# Nanobody variants against a Leptospira PF13031 family protein

Target, a PF13031 family protein from Leptospira: MSEPNYYVSAIRKNQSRARIEHLKVSAISNSIDYGTFWTRESVRNFIKQGFVFYTVYKDSTRTWRKGAHIKLYGDDFLTTDRDSTSKDNLENLPEE

Starting nanobody, numbered sequentially along its chain: QLQLQESGPGLVKPSETLSLTCTVSGGSVLIEGYLSGWIRQPPGKGLEWIGFIDYSGITAYNPSLENRVTISVDTSKNQFSLKLSSVTAADTAVYYCARLNVQKDSPLGFDVRGQGTLVTVSS

Modelled complex:
Amino acid sequence: MSEPNYYVSAIRKNQSRARIEHLKVSAISNSIDYGTFWTRESVRNFIKQGFVFYTVYKDSTRTWRKGAHIKLYGDDFLTTDRDSTSKDNLENLPEE
Amino acid sequence: QLQLQESGPGLVKPSETLSLTCTVSGGSVLIEGYLSGWIRQPPGKGLEWIGFIDYSGITAYNPSLENRVTISVDTSKNQFSLKLSSVTAADTAVYYCARLNVQKDSPLGFDVRGQGTLVTVSS
Repeated sequence: MSEPNYYVSAIRKNQSRARIEHLKVSAISNSIDYGTFWTRESVRNFIKQGFVFYTVYKDSTRTWRKGAHIKLYGDDFLTTDRDSTSKDNLENLPEE
Repeated sequence: QLQLQESGPGLVKPSETLSLTCTVSGGSVLIEGYLSGWIRQPPGKGLEWIGFIDYSGITAYNPSLENRVTISVDTSKNQFSLKLSSVTAADTAVYYCARLNVQKDSPLGFDVRGQGTLVTVSS
């Protein structure tokens, strides 16, 4: 079982809103609310190196829950599924 | 000006522990938005992050190294270290301490690194 190194809780998109530019990253032993925005390329490069990133979300009780494993699809896409067509897409994360 | 300098033995026997220290000058070892850690380049191959420590002091390691890695920091000396246990010939590489700003793109995969030190694993 792969343990995550990092959690991702939020995104920022570019001006045209067509692409995620930054992801809010927290180490697993740190508060998710104190995450730092990493560039998309930084996250992509660390996934290529084998580091493990998962999304996190607040449930209806306002408790953080572990979400989906963030993966590479092709050379450029970050996705939470194998086909990048699933409803578990990173674009469903809140924007901050 | 920020500088990073590696120190430690250049020859390590198989099954033993590789141990290196990085001394940081011209800046703090821990800065928000930055990772400080270790990269290596085996002969004829690309750079590989071994692991790093973030601003909050939390370490993360490349899973390919199977928990053989320990990175620690001594903020009073402005130093951080690498221990890589149970080395084999596959661990022969040039080792660099390095810093990366994850809040911007860095085309080389790091912002600043030391000059590097060759560590050879040989009996």

Every statement about binding here rests on computed structures, with nothing measured experimentally.

## CDR3 and CDR1 near target W38 and S42

The first trial makes the change V102→I in CDR3, where valine packs against target W38 and its backbone hydrogen-bonds to target T39 and S42. The variant underperforms the starting design in silico. Its placement on the target is uncertain, but the extra methylene may crowd a closely fitted site.

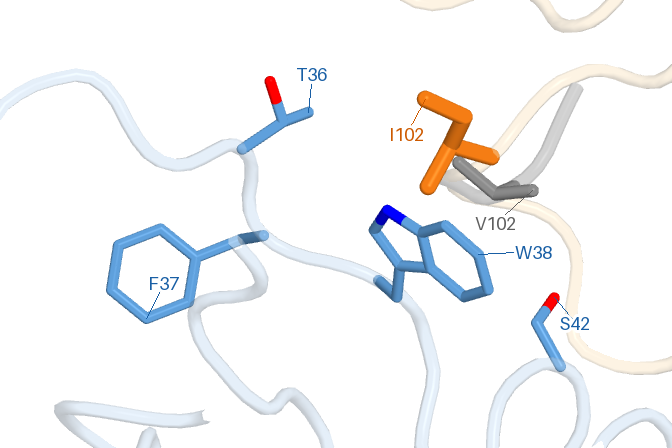
V102→I is overlaid on the earlier pose near target T36, F37, W38 and S42, with the old side chain gray, the new one orange and target residues blue. Here and below, any dashes link polar atoms that lie close in one sampled model; a bond that most other predictions lack is treated as absent in the text.

In CDR1, L35→D replaces a leucine that rests on target W38 and F46. Predicted binding weakens. No reliable pose emerges, and a likely cause is the cost of burying a carboxylate against two aromatic rings.

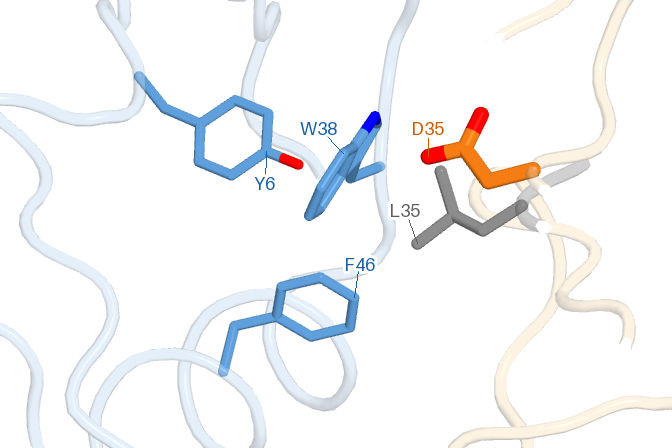
L35→D is shown with target Y6, W38 and F46.

N101→L alters a CDR3 asparagine that only grazes target S42. This design is predicted to bind more weakly than the start. Its contacts are unresolved, and the faint original contact does not explain the loss.

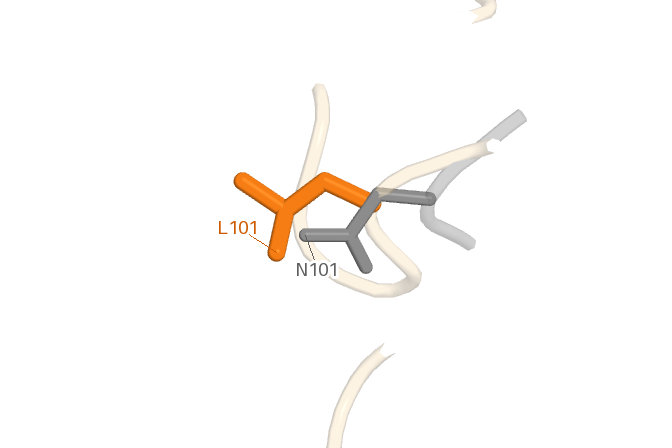
N101→L is shown with no target residue close enough to draw.

## CDR2 and the polar residues of CDR3

I58→A shortens a CDR2 side chain that packs against target A27. The variant underperforms in silico. The model cannot place it with confidence, so the isoleucine may help seat CDR2 in the starting design.

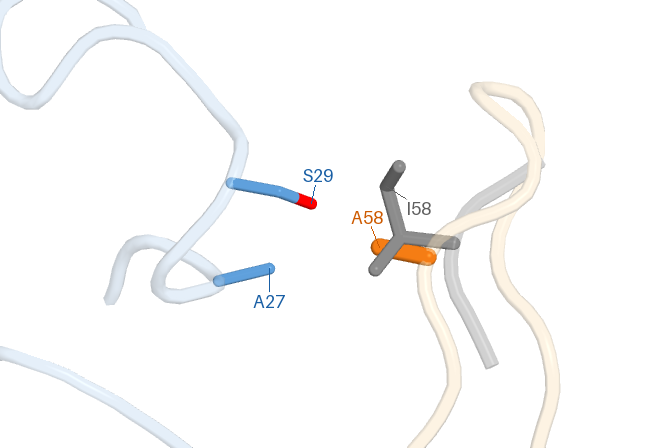
I58→A is overlaid on the earlier pose beside target A27 and S29.

Y61→W enlarges a CDR2 aromatic residue in marginal contact with target N5 and F51. The result is weaker predicted binding. The indole may be hard to accommodate, though there is no dependable pose to confirm a clash.

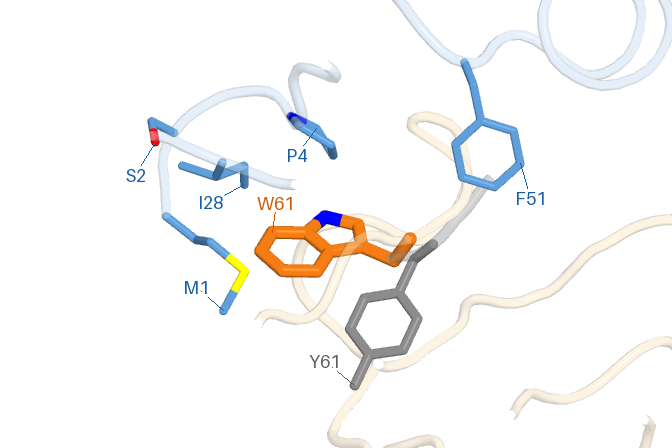
Y61→W appears with target M1, S2, P4, I28 and F51.

In CDR3, K104→N replaces a lysine that brushes target T39 and S42. This variant underperforms the start in silico. Its binding geometry is unclear, and such light contacts leave open whether charge, length or loop shape matters.

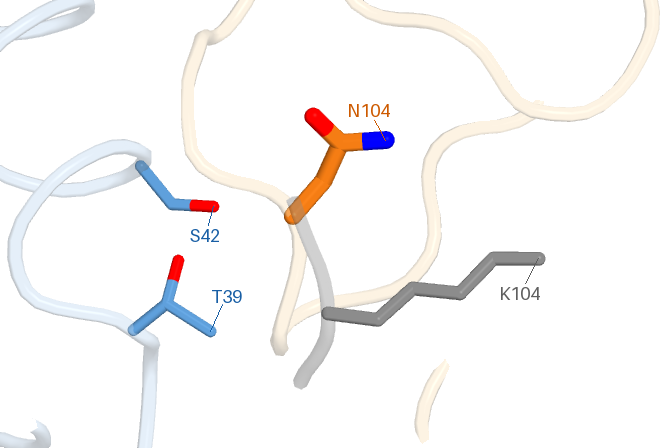
K104→N is overlaid on the earlier pose near target T39 and S42.

D54→R reverses the charge of a CDR2 residue that scarcely reaches target A27. Binding is predicted to be weaker. No trustworthy complex results, and either the bulk of arginine or its positive charge could be responsible.

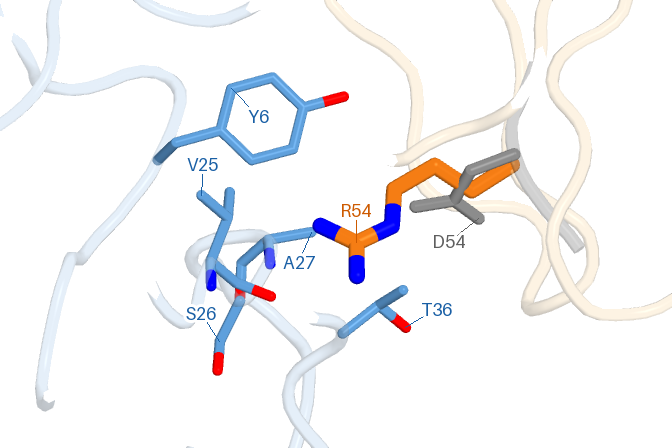
D54→R is overlaid on the earlier pose among target Y6, V25, S26, A27 and T36.

Q103→N shortens the CDR3 glutamine that lies against target T36. The variant underperforms in silico, leaving the starting design as the running best. Its new contacts are uncertain, but because the amide is retained, the loss may reflect a shorter reach toward that threonine.

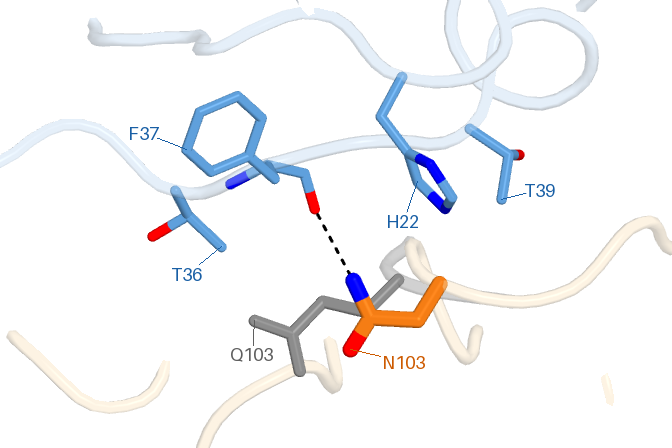
Q103→N appears with target H22, T36, F37 and T39.

S56→K puts a long, positively charged side chain in CDR2, where serine lightly touches target N30. The variant outperforms the start in silico and becomes the running best. The lysine makes only a glancing contact with target Y34. Lysine can interact favorably with aromatic rings, but this contact is too slight to explain the gain.

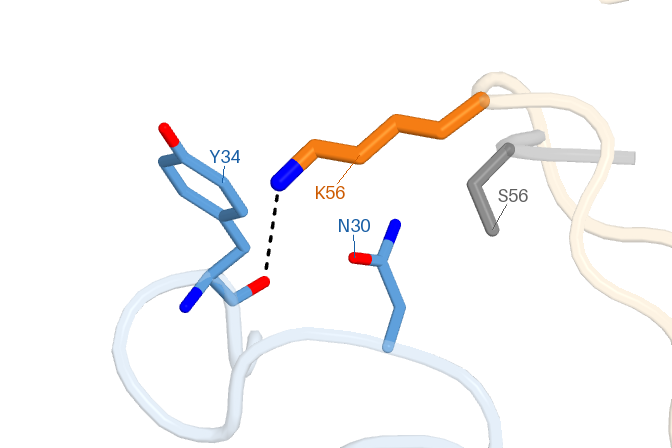
S56→K is shown with target N30 and Y34.

## The CDR loops at target A27–N30 and W38–S42

With K56 carried forward in the binder, V102→L replaces the CDR3 valine, which now packs against both target W38 and S42 and keeps its backbone hydrogen bonds. Predicted binding is far weaker than for the running best. The pose is unresolved; leucine is larger and branches farther from the backbone, so it may push the loop away from its hydrogen-bond partners.

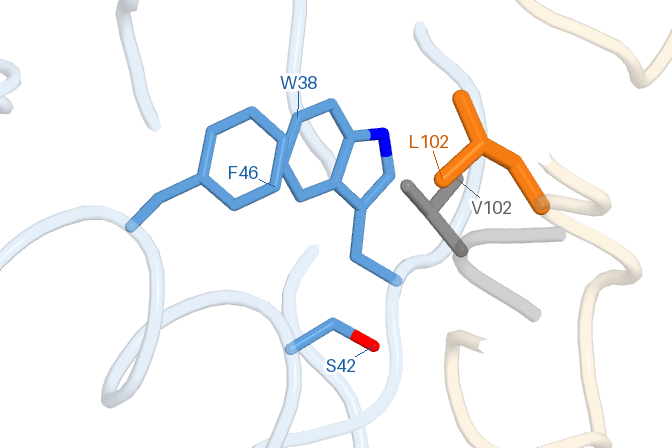
V102→L is shown with target W38, S42 and F46.

I58→S places a small polar residue in CDR2, where isoleucine now rests against target A27 and N30. The design underperforms by a wide margin in silico. It has no well-defined placement, consistent with this version of the binder relying on the packing that isoleucine supplies.

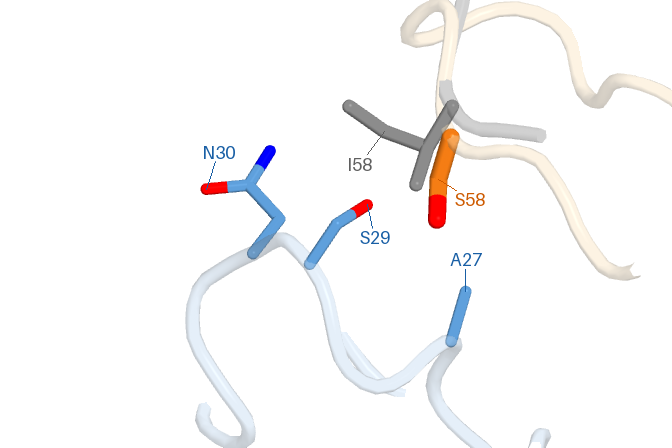
I58→S is overlaid on the earlier pose beside target A27, S29 and N30.

V102→S exchanges the CDR3 valine on target W38 and S42 for a smaller residue bearing a hydroxyl. The variant is predicted to bind far more weakly. Its contacts cannot be assigned reliably, but serine probably offers less nonpolar surface to the tryptophan and leaves the loop more flexible.

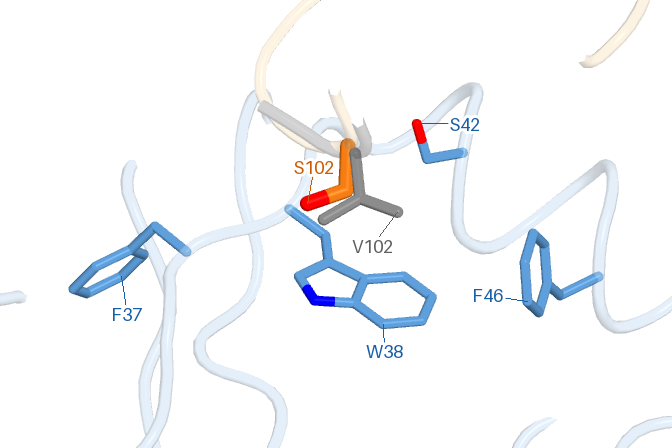
V102→S appears with target F37, W38, S42 and F46.

I58→A, now made in the K56 binder, trims the CDR2 side chain lying on target A27 and N30. Predicted binding falls sharply. No convincing pose is found, and the similar result with serine suggests that lost bulk matters more here than added polarity.

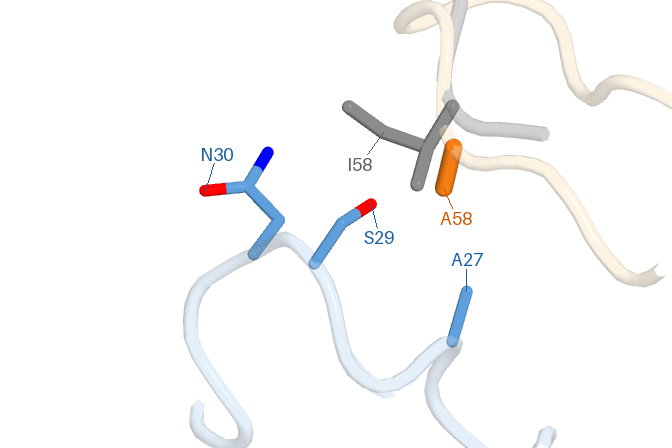
I58→A is overlaid on the earlier pose near target A27, S29 and N30.

K104→T introduces a short, branched residue where the CDR3 lysine skims target T39 and S42. In silico, the variant greatly underperforms the running best. Its geometry is uncertain, and the original contacts do not account for so large an effect. Both threonine and asparagine remove length and positive charge, either of which may matter.

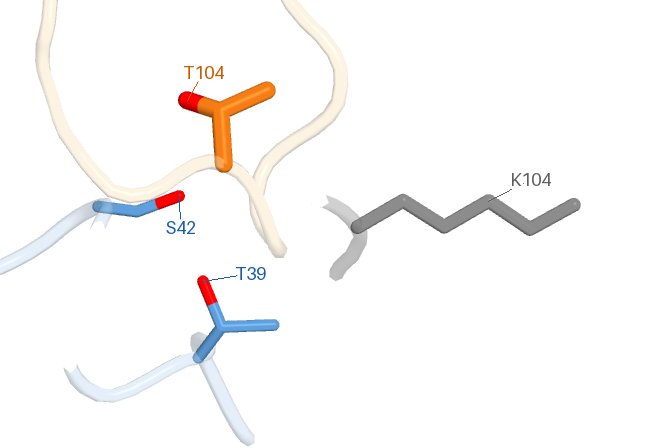
K104→T is overlaid on the earlier pose beside target T39 and S42.

V102→P places a ring in CDR3, where valine packs on target W38 and S42 and its backbone bonds to target T39 and S42. The variant is predicted to bind far more tightly and becomes the running best. Proline retains the packing on target W38 and the backbone hydrogen bonds, presumably through its carbonyl because it has no amide hydrogen.

Elsewhere, binder F52 gains packing on target F51, and the backbone of binder K104 gains a hydrogen bond to target S42. Packing is lost between binder W49 and target F46, and between binder I58 and target N30. The compact ring probably holds the loop in a shape suited to binding without the added bulk of leucine or isoleucine.

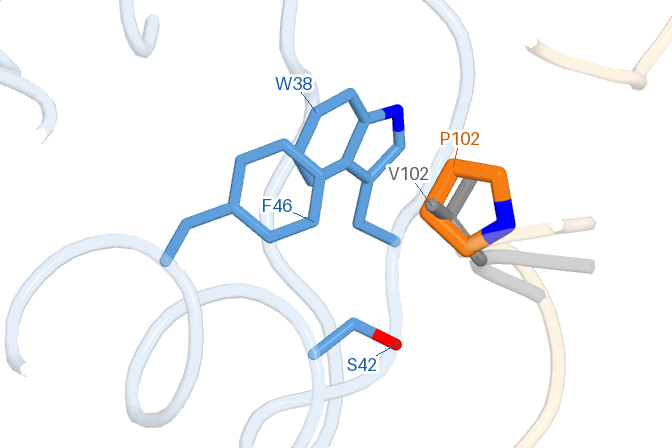
V102→P is shown with target W38, S42 and F46.

In the binder carrying K56 and P102, I58→A shortens a CDR2 isoleucine that now only grazes target A27 and S29. The variant outperforms the running best in silico and takes its place. Alanine lightly touches target A27, S29 and N30, while binder D54 gains a hydrogen bond to target N30.

The same change is strongly unfavorable in the otherwise identical V102 binder, so its predicted benefit depends on the proline. A plausible reading is that isoleucine has little packing left to contribute, and removing its bulk lets the nearby aspartate reach the target.

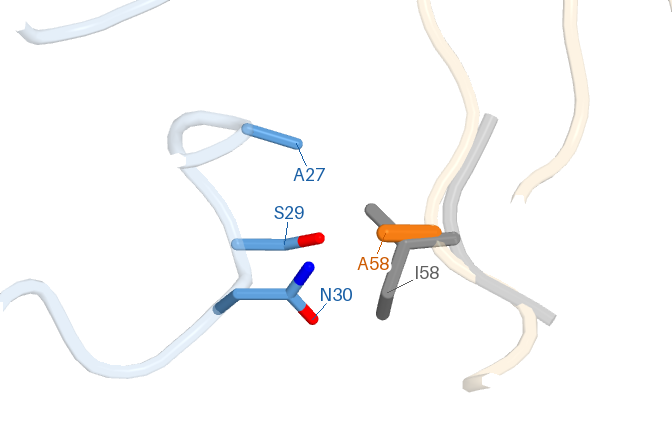
I58→A appears with target A27, S29 and N30.

P102→A removes the CDR3 ring that sits against target W38, at the position whose backbone bonds to target T39 and S42. The design is predicted to bind much more weakly, and proline is retained. The variant cannot be positioned reliably; alanine likely gives up both backbone restraint and nonpolar contact.

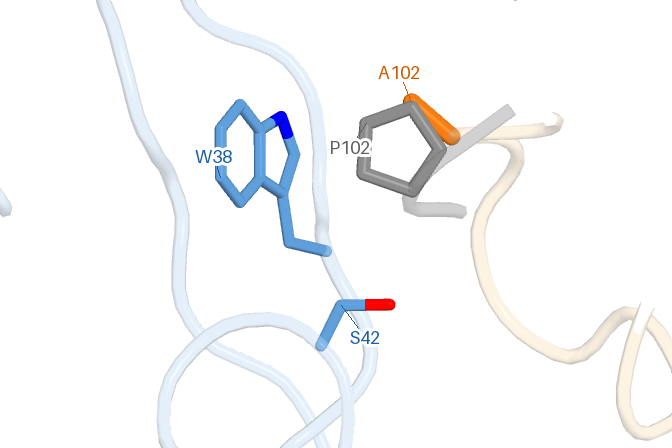
P102→A is overlaid on the earlier pose near target W38 and S42.

## The whole interface

The best design overall combines S56→K, I58→A and V102→P. It has a confidently modelled interface and is predicted to bind far more tightly than the start.

Its sequence is: QLQLQESGPGLVKPSETLSLTCTVSGGSVLIEGYLSGWIRQPPGKGLEWIGFIDYKGATAYNPSLENRVTISVDTSKNQFSLKLSSVTAADTAVYYCARLNPQKDSPLGFDVRGQGTLVTVSS

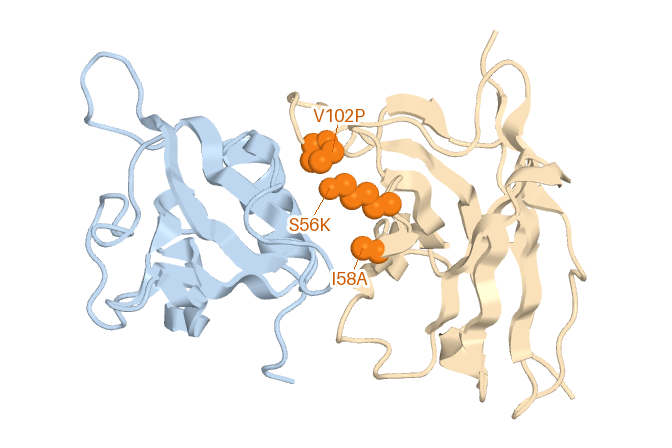
The whole final complex shows the target in pale blue and the binder in pale orange, with side chains that differ from the start as orange spheres.

The predictions favor nonpolar cover for the target's aromatic residues. Binder L35 lies on target W38 and F46, binder L100 and F52 also meet target F46, and binder W49, F52 and N62 pack on target F51. Binder A60 rests on target Y6, and the framework adds hydrogen bonds to target Q49. Of these binder positions only L35 is varied, so the roles of the others are inferred from the structure alone.

In CDR3, the predictions favor a compact, nonpolar, restrained residue at position 102, packed against target W38 with its backbone bonded to target T39 and S42. Proline does best, followed by valine. Nearby, binder Q103 packs on target T36 and binder D105 hydrogen-bonds to target T39. In CDR2, lysine is preferred to serine at 56 and aspartate to arginine at 54. Binder position 58 depends on context, favoring isoleucine alongside V102 and alanine alongside P102.

The binder changes that the predictions disfavor are a negative charge at 35, a larger or more flexible residue at 102, tryptophan at 61, leucine at 101, and shorter neutral replacements for Q103 or K104.